# Shaping an antibody interface for an AsnC family regulator

Target, a bacterial transcriptional regulator of the AsnC family: MLTAIILINVERTRVNEVASELADMPAISEVFSVSGPYDLIAIARVRENEALAQLVTERLLTIDGIAKTQTLLAFKAYSRHDLEAMFSV

Starting antibody Fv: VH: EVQLVQSGAEVKKPGSSVKVSCKASGGKIIFEAFSWVRQAPGQGLEWMGGITPIADEINYAQKFQGRVTITADESTSTAYMELSSLRSEDTAVYYCARDMYSSRHGPDGIESWGQGTLVTVSS VL: NFMLTQPHSVSESPGKTVTISCTRSSGSIGSNYIYWYQQRPGSAPTTVIYRNDQLPSGVPDRFSGSIDSSSNSASLTISGLKTEDEADYYCQSYDSSLNSLVFGGGTKLTVL

Structure prediction before any mutation:
């Protein structure tokens, strides 16, 4: 299981439209409307690198209103629950 | 826009297995979520399980755990459901279906249905 | 885990309005989305309502869905009833305790 963070800029006033379509996609676990240089952040969970490539280069390209994307592959996730499990017995 | 076409009717003996295919056209199955639902003669609908190929996630209804295997083959754009150790009670129409999917829990509800495959189990 | 209870049958005249109920036995009806499926005799089901109240493309807008928290139920309403609406109707929701889709028992709609 791989996790990726997809940073997305959206054309004009289509943010809600694009966010809704993203949120309905298999592989997309969360979509955030954010402040800063990007409009949306999507969290993707896929089985392997090839599935991530298909998601980004094929599926995302079918969504009207996306101006650009930047994909960050997550190497490791940290959470309080995971840290406690990792350091106990 | 993704259409589902299932394999033809089958007659099986008790104790054997059946593998029903579901070919998707008009899109790639890796981007879809699928459910399998059956309906015995004169009965209601019963969920068997589902698959989300892009995340390699498979869920089985507890009743069928251990007897059902759900798979997907992206190269042929085909999903499969295999039910083993068949009994006469397994006589039903088996549907594949596109699931709307929920990011919180996976299976959610059905967007569109295949035409169904009658499986008859008789001695 | 919960059950979805539907009336066994309902009937109404052409041109009238019918409502089919779907009552959840435990937990809130609003916890997960409700879907409605129409099944004509000898045919596969078709989805007529998704996510409580949304209409798929091609479904007439005389079909509508609603949720009622006070009765812990969902409803499918068909106005301007036509003879081709004669079918079995199923509601469905997700059950987190079973990690499964749960269907109602179905309702036979007769158009007289």
């Amino acid at each position: 299981m791989l996790t990726a963070i997809i940073l997305i800029n959206v054309e004009r006033t289509r943010v809600n439209e694009v966010a809704s379509e993203l949120a309905d996609m298999p592989a997309i676990s969360e979509v955030f409307s954010v402040s800063g240089p990007y409009d949306l952040i999507a969290i993707a969970r896929v089985r392997e690198n090839e599935a991530l490539a298909q998601l980004v280069t094929e599926r995302l390209l079918t969504i009207d209103g996306i101006a650009k994307t930047q994909t960050l592959l997550a190497f490791k996730a940290y959470s309080r629950h995971d840290l406690e499990a990792m350091f106990s017995v | 826009e993704v259409q589902l076409v299932q394999s033809g009717a089958e007659v099986k003996k008790p104790g054997s297995s059946v593998k029903v295919s579901c070919k998707a056209s008009g899109g790639k199955i890796i981007f879809e979520a699928f459910s399998w639902v059956r309906q015995a003669p004169g009965q209601g609908l019963e969920w068997m399980g589902g698959i989300t190929p892009i995340a390699d996630e498979i869920n089985y209804a507890q009743k069928f755990q251990g007897r059902v295997t759900i798979t997907a083959d992206e190269s042929t754009s085909t999903a499969y459901m295999e039910l083993s150790s068949l009994r006469s009670e397994d006589t039903a129409v088996y549907y594949c279906a596109r699931d709307m999917y929920s990011s919180r829990h996976g299976p959610d509800g059905i967007e569109s249905w295949g035409q169904g495959t009658l499986v008859t189990v008789s001695s | 885990n919960f059950m979805l209870t539907q009336p066994h049958s309902v009937s109404e005249s052409p041109g009238k309005t019918v409502t089919i109920s779907c009552t959840r036995s435990s937990g809130s009806i609003g916890s997960n989305y409700i879907y409605w499926y129409q099944q004509r005799p000898g045919s596969a089901p078709t989805t007529v309502i998704y996510r409580n109240d949304q209409l798929p493309s091609g479904v007439p807008d005389r079909f509508s869905g609603s949720i009622d928290s006070s009765s812990n139920s969902a409803s499918l309403t068909i106005s301007g009833l036509k003879t081709e609406d004669e079918a079995d109707y199923y509601c469905q929701s997700y059950d987190s305790s079973l990690n499964s889709l749960v269907f109602g028992g179905g309702t036979k709609l007769t158009v007289l």

The site on the target combines helical residues (A23, D24, A51, Q54, L55, E58, R59), strand residues (S29, E30, V31, R45, V46) and loop residues (M1, M25 to I28, R47). Antibody residues are marked heavy or light, and numbering runs sequentially along each chain. All structures and binding effects here are computed rather than measured.

Each mutant is made from and compared with the running best, initially the starting design.

## The heavy-chain loops and their surroundings

Problem: Heavy I30 rests on target A51 and Q54, heavy F31 on target Q54, E58 and R59, and heavy D56 on target R47. Heavy A55 grazes the site. Would heavy I30M, F31R, A55G and D56W together hurt the antibody's grip?

Solution: Yes, predicted binding weakens greatly. No reliable pose emerges, so the cause is uncertain, though arginine at heavy 31 might be repelled by target R59.

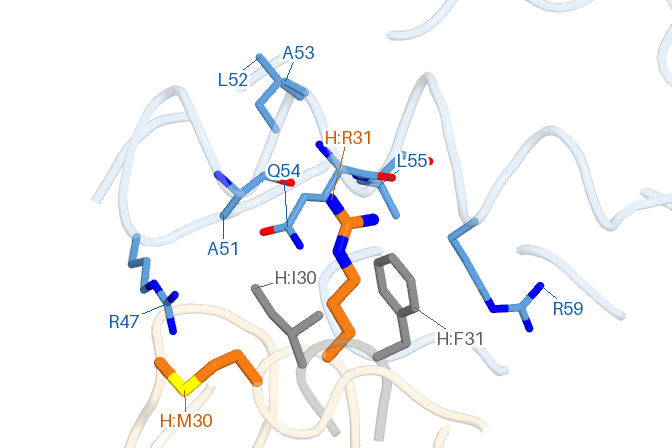
Heavy F31R and I30M overlaid on the earlier pose near target A51, Q54 and R59, with old side chains gray, new ones orange and target residues blue. The close-ups each come from a single predicted structure, whose polar contacts are dashed; the text follows the consensus of the predictions, so the two can differ.

Problem: Heavy F31 lies against target Q54, E58 and R59, and heavy Y101 against target M25 and P26. In which direction do heavy F31D and Y101F push binding?

Solution: Sharply downward in the prediction, with no dependable placement of the antibody. Trading a ring for an acid beside target E58 is a plausible cause, but neither substitution is isolated.

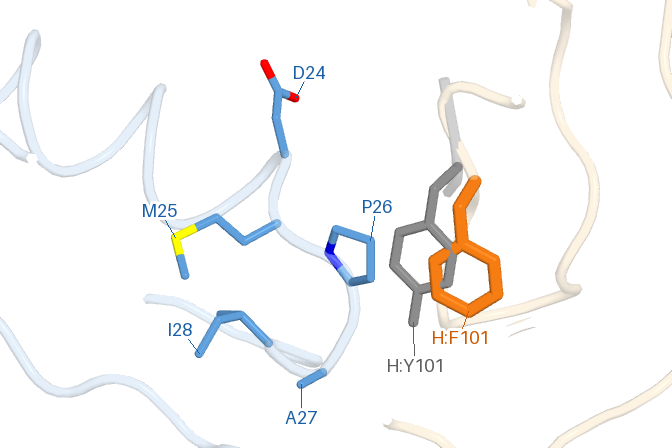
Heavy Y101F overlaid on the earlier pose, beside target D24 to I28.

Problem: Heavy Y101 contacts target M25 and P26, while light I34 has no lasting contact. Determine whether binding rises after heavy Y101K and light I34V.

Solution: No, predicted binding stays about flat, and the starting design remains the running best. The lysine keeps target P26, and heavy R104 gains a salt bridge to target E30. That may offset packing lost between heavy I30 and target Q54, and between heavy I54 and target P26.

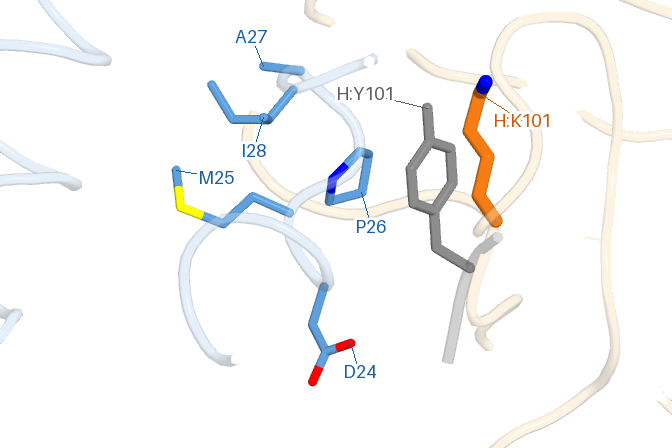
Heavy Y101K beside target D24 to I28.

Problem: Heavy I54 nestles among target P26, A27, V46 and L55 and shares a backbone hydrogen bond with target R47. Heavy S103 touches target S29. Would a mutant with heavy I54V and S103Q bind less well than the running best?

Solution: Yes, it is predicted to bind far less well, and its pose is uncertain. The shorter valine may underfill this hydrophobic patch, or the glutamine may crowd CDR-H3.

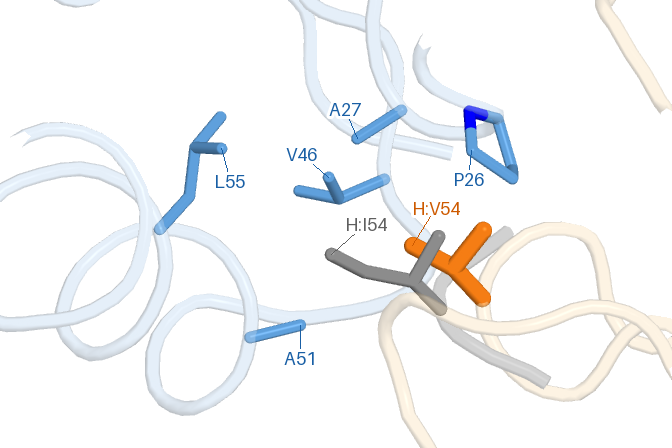
Heavy I54V among target P26, A27, V46 and L55.

Problem: Heavy T52 brushes target P26, while light Q54 and light N99 make no sustained contact. Would heavy T52I with light Q54K and N99K hurt the grip?

Solution: No, the modelled grip improves, and all three are carried forward. The isoleucine still only brushes target P26 and neither lysine finds a steady partner, so contacts do not explain the gain.

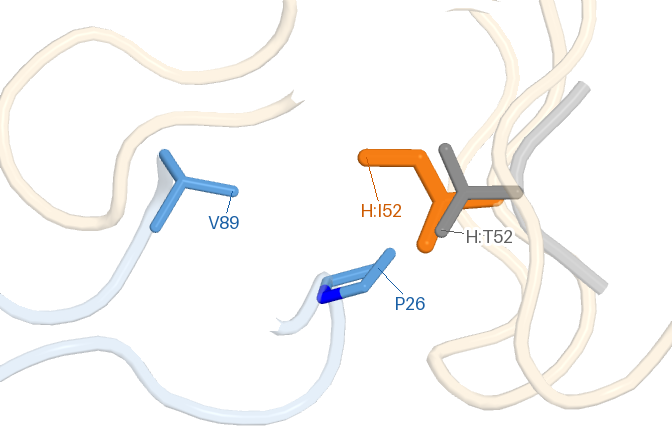
Heavy T52I with target P26 and V89.

## CDR-H3 and the stretch from target A23 to V31

Problem: In the running best, heavy Y101 covers target D24 to P26 and hydrogen bonds to the P26 backbone. Heavy S103 touches target A23 and S29 and bonds to the A23 backbone. Heavy D99 and R104 lack steady contacts. In which direction do heavy D99L, Y101K, S103G and R104V push binding?

Solution: Upward, by prediction, and all four join the running best. Heavy K101 lies along target D24 to P26 and hydrogen bonds to the backbone of target A23, M25 and I28. The heavy G103 backbone bonds to target D24, and heavy V104 meets target S29 and E30.

Lysine's ammonium group suits a cluster of backbone carbonyls. Since the earlier mutant containing heavy Y101K showed neither these bonds nor a gain, its new neighbors, perhaps the flexible glycine, may help it settle.

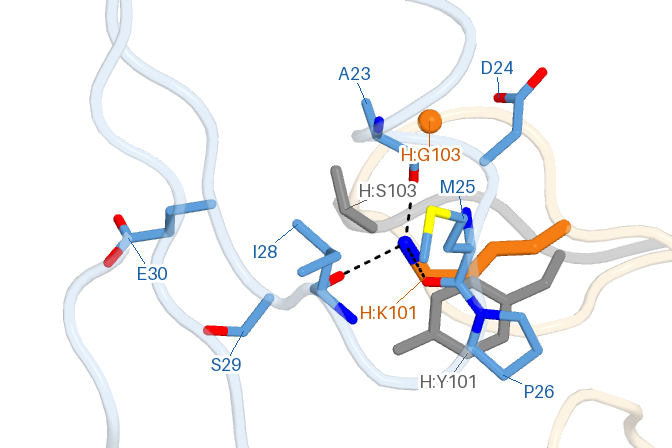
Heavy Y101K and S103G with target A23, D24, M25, P26 and I28.

Problem: Heavy G103 bonds to target D24, and heavy V104 leans on target S29 and E30. Determine whether binding rises after heavy G103I and V104M.

Solution: No, predicted binding falls steeply. The isoleucine reaches target A23, E30 and V31, but the D24 bond disappears and the methionine holds no steady contact. Heavy K101 also loses its bonds to target A23 and M25, suggesting that added bulk displaces the loop.

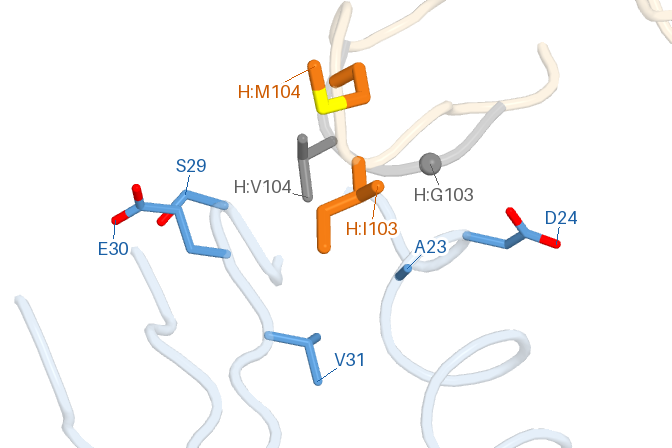
Heavy G103I and V104M near target A23, D24 and S29 to V31.

## The central contacts and the rim

Problem: Heavy F31 contacts target Q54, L55, E58 and R59, while heavy I54 contacts target A27, V46, R47 and L55. Heavy A55 skims target M1 and R45 to R47, and heavy V104 meets target S29 and E30. Would a mutant with heavy F31L, I54L, A55Y and V104I bind less well?

Solution: Yes, far less well in the prediction, which yields no trustworthy pose. Three swaps preserve hydrophobic character but alter shape, and the tyrosine adds bulk. Any of them could spoil the fit.

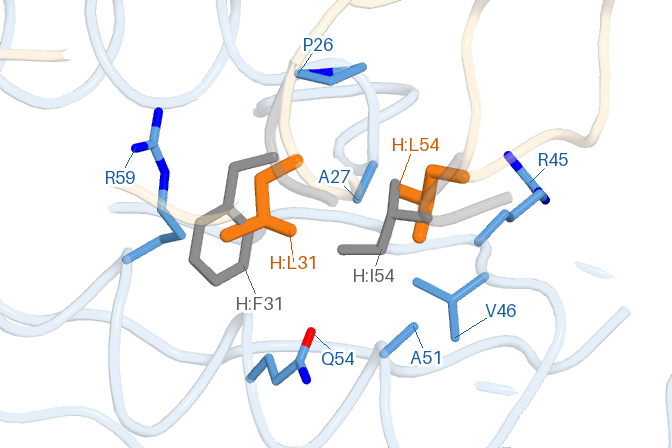
Heavy I54L and F31L near target A27, V46, Q54 and R59.

Problem: Heavy E32 grazes target P26, and heavy A55 grazes target M1 and R45 to R47. Heavy I58 and light N32 have no stable partners on the target. Would heavy E32L, A55V and I58T with light N32S hurt the grip?

Solution: Yes, binding is expected to weaken. The substituted positions touch much what they did before, but heavy I54 loses target L55 and heavy K101 loses target M25. The harm seems indirect and cannot be assigned to one substitution.

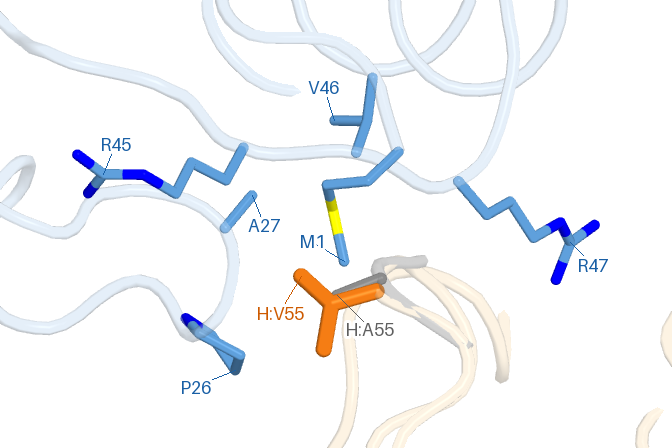
Heavy A55V near target M1 and R45 to R47.

Problem: Heavy G103 bonds through its backbone to target D24. In which direction does heavy G103W alone push binding?

Solution: Far downward, as modelled. Tryptophan presses against target A19, A23 and V31, but the D24 bond goes. Heavy K101 loses its bond to target A23, and heavy V104 leaves target S29. As with isoleucine here, new packing apparently cannot repay the disturbance to the loop.

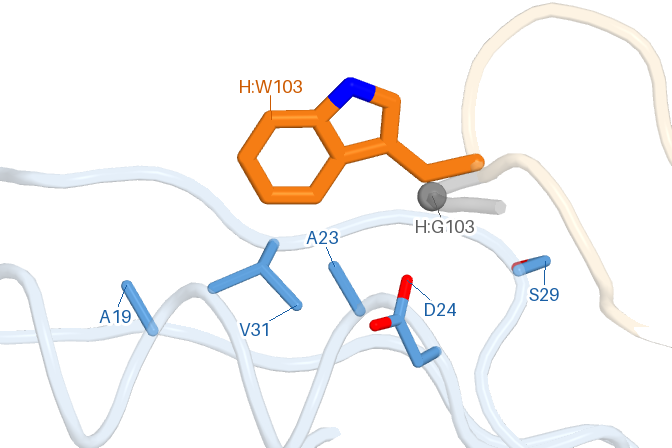
Heavy G103W with target A19, A23, D24 and V31.

Problem: Heavy D108 makes no consistent target contact. Determine whether binding rises after heavy D108Y.

Solution: Yes, predicted binding rises, and the substitution is kept. The tyrosine only skims target P26, while heavy V104 gains target A23 and heavy K101 loses its packing against target P26. The benefit may come from reshaping CDR-H3 or from removing a negative charge from a loop that faces target D24 and E30.

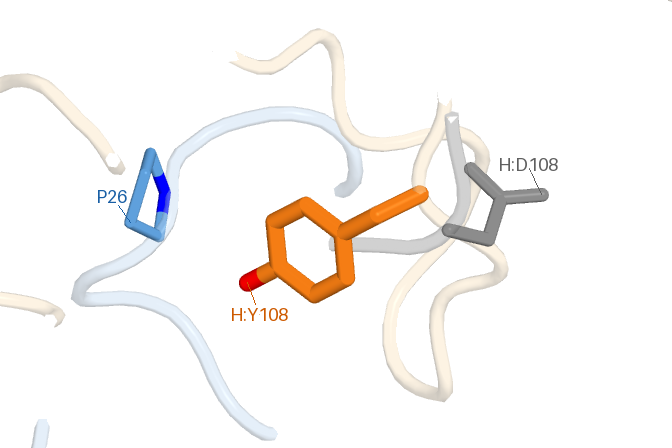
Heavy D108Y beside target P26.

Problem: Heavy F31 spans target Q54, L55, E58 and R59. Would the heavy F31I mutant bind less well than the running best?

Solution: Yes, it is predicted to bind much less well. Isoleucine keeps target E58 and R59 but loses Q54 and L55. New contacts from heavy A33 to target P26 and heavy I54 to target A51 do not compensate. This single substitution suggests that the helix needs the ring's reach and flat face as well as its hydrophobicity.

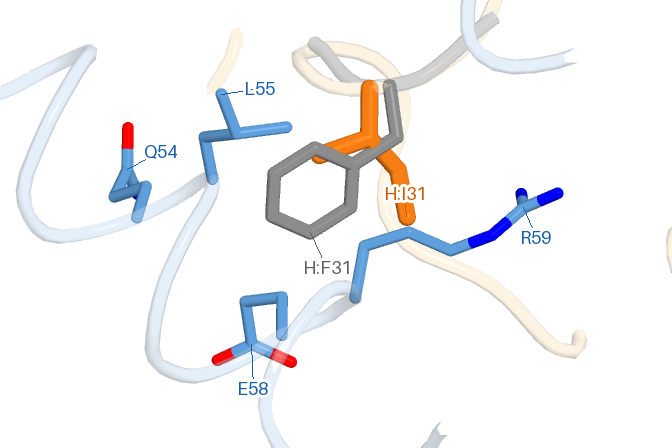
Heavy F31I against target Q54, L55, E58 and R59.

## Charged positions around the site

Problem: Heavy E111, light G30 and light L55 all lack persistent target contacts. Would heavy E111I with light G30T and L55R hurt the grip?

Solution: No, predicted binding holds about steady, and the running best is unchanged. The new residues do not engage the target either, which probably explains why even the charge changes matter little.

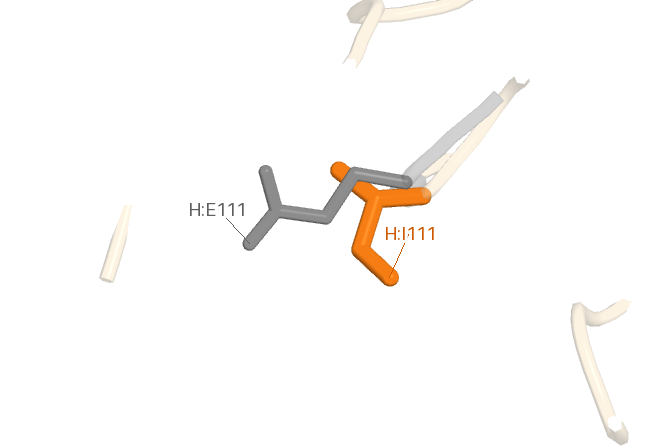
Heavy E111I, with no target residue near enough to draw.

Problem: Heavy K28 forms a salt bridge with target E58. In which direction does heavy K28Y push binding?

Solution: Strongly downward in the prediction. Tyrosine makes only glancing contact with target E58, and heavy I30 loses target Q54. A neutral ring cannot replace the charge pair, which may also hold CDR-H1 against the helix.

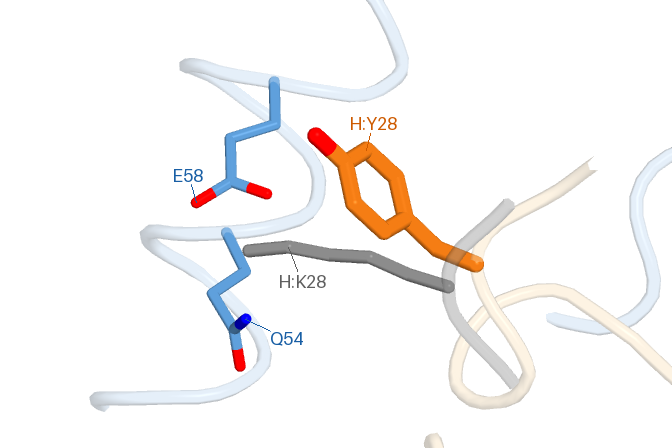
Heavy K28Y near target Q54 and E58.

## CDR-H2 beside target R45 to R47

Problem: Heavy A55 lightly touches target M1 and R45 to R47, while heavy P107 has no regular contact. Determine whether binding rises after heavy A55I and P107H.

Solution: Yes, computed binding rises, and both are retained. Isoleucine adds faint contacts with target P26 and A27, while histidine gains no steady partner. Better filling beside heavy I54 could help, as could removing a proline from CDR-H3, but the two effects are not separated.

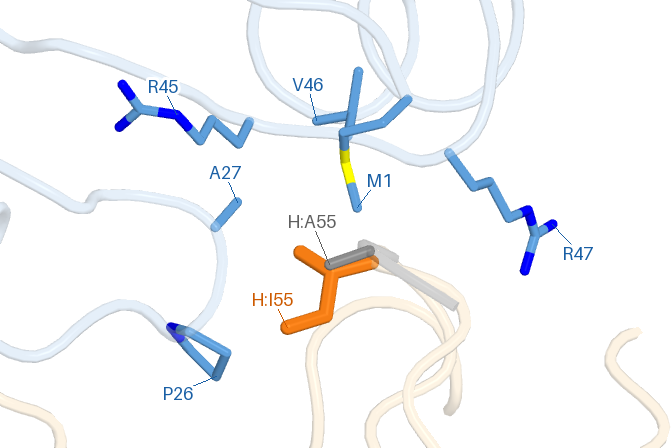
Heavy A55I among target M1, P26, A27 and R45 to R47.

Problem: Heavy I55 skims target M1, P26, A27 and R45 to R47. Heavy S102 brushes target D24, and heavy V104 rests on target A23, S29 and E30. Would a mutant with heavy I55W, S102N and V104M bind less well?

Solution: Yes, predicted binding is far weaker. Tryptophan lies against target M1, P26 and R45 and bonds to the backbones of the latter two. Asparagine still brushes target D24, and methionine shifts to target E30 and V31. Meanwhile heavy I30 loses target Q54 and heavy I54 loses target L55, so the larger side chains may gain their contacts by unseating established ones.

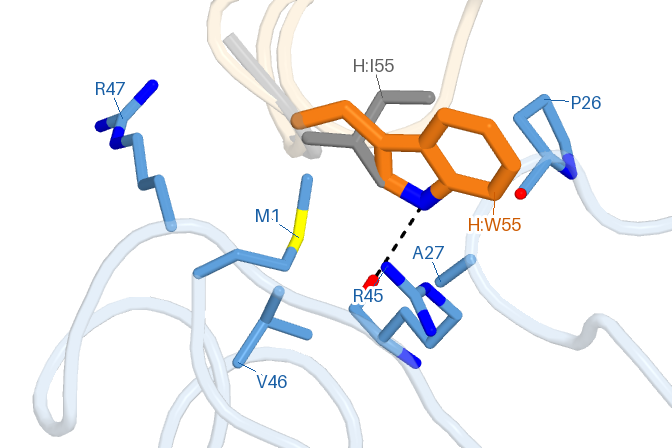
Heavy I55W among target M1, P26, A27 and R45 to R47.

## The whole interface

The overall best design carries heavy T52I, A55I, D99L, Y101K, S103G, R104V, P107H and D108Y, with light Q54K and N99K. It is predicted to bind far better than the starting design, and its interface is modelled with confidence.

Final sequence: VH: EVQLVQSGAEVKKPGSSVKVSCKASGGKIIFEAFSWVRQAPGQGLEWMGGIIPIIDEINYAQKFQGRVTITADESTSTAYMELSSLRSEDTAVYYCARLMKSGVHGHYGIESWGQGTLVTVSS VL: NFMLTQPHSVSESPGKTVTISCTRSSGSIGSNYIYWYQQRPGSAPTTVIYRNDKLPSGVPDRFSGSIDSSSNSASLTISGLKTEDEADYYCQSYDSSLKSLVFGGGTKLTVL

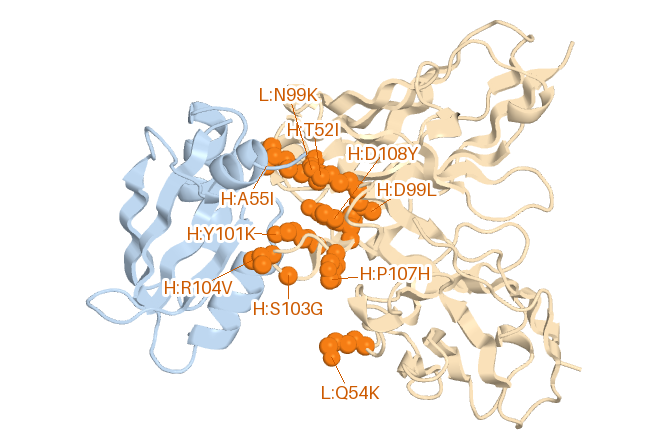
The final complex, with the target pale blue, the antibody pale orange and side chains that differ from the start as orange spheres.

Along target A51 to R59, the predictions favor a positive charge at heavy 28 and phenylalanine at heavy 31, each supported by a single substitution, with heavy I30 packing alongside. Heavy I54 fills the hydrophobic patch of target A27, V46 and L55, although it is never changed alone. Target R47 is held by the backbones of heavy P53 and I54, packing from heavy D56 and a salt bridge from heavy framework E74.

Along target A23 to E30, the favored combination is lysine at heavy 101 for backbone hydrogen bonds, glycine at heavy 103 and a compact valine at heavy 104. Light R51 pairs with target D24. Tyrosine is preferred to aspartate at heavy 108, despite little direct contact.

The predictions argue against bulk at heavy 103 and against losing the heavy 28 charge or the heavy 31 ring. Large aromatics at heavy 55 and methionine at heavy 104 are also suspect, though they appear only alongside other substitutions. New contacts tend to be a poor trade when they dislodge the existing hydrogen bonds and helix packing.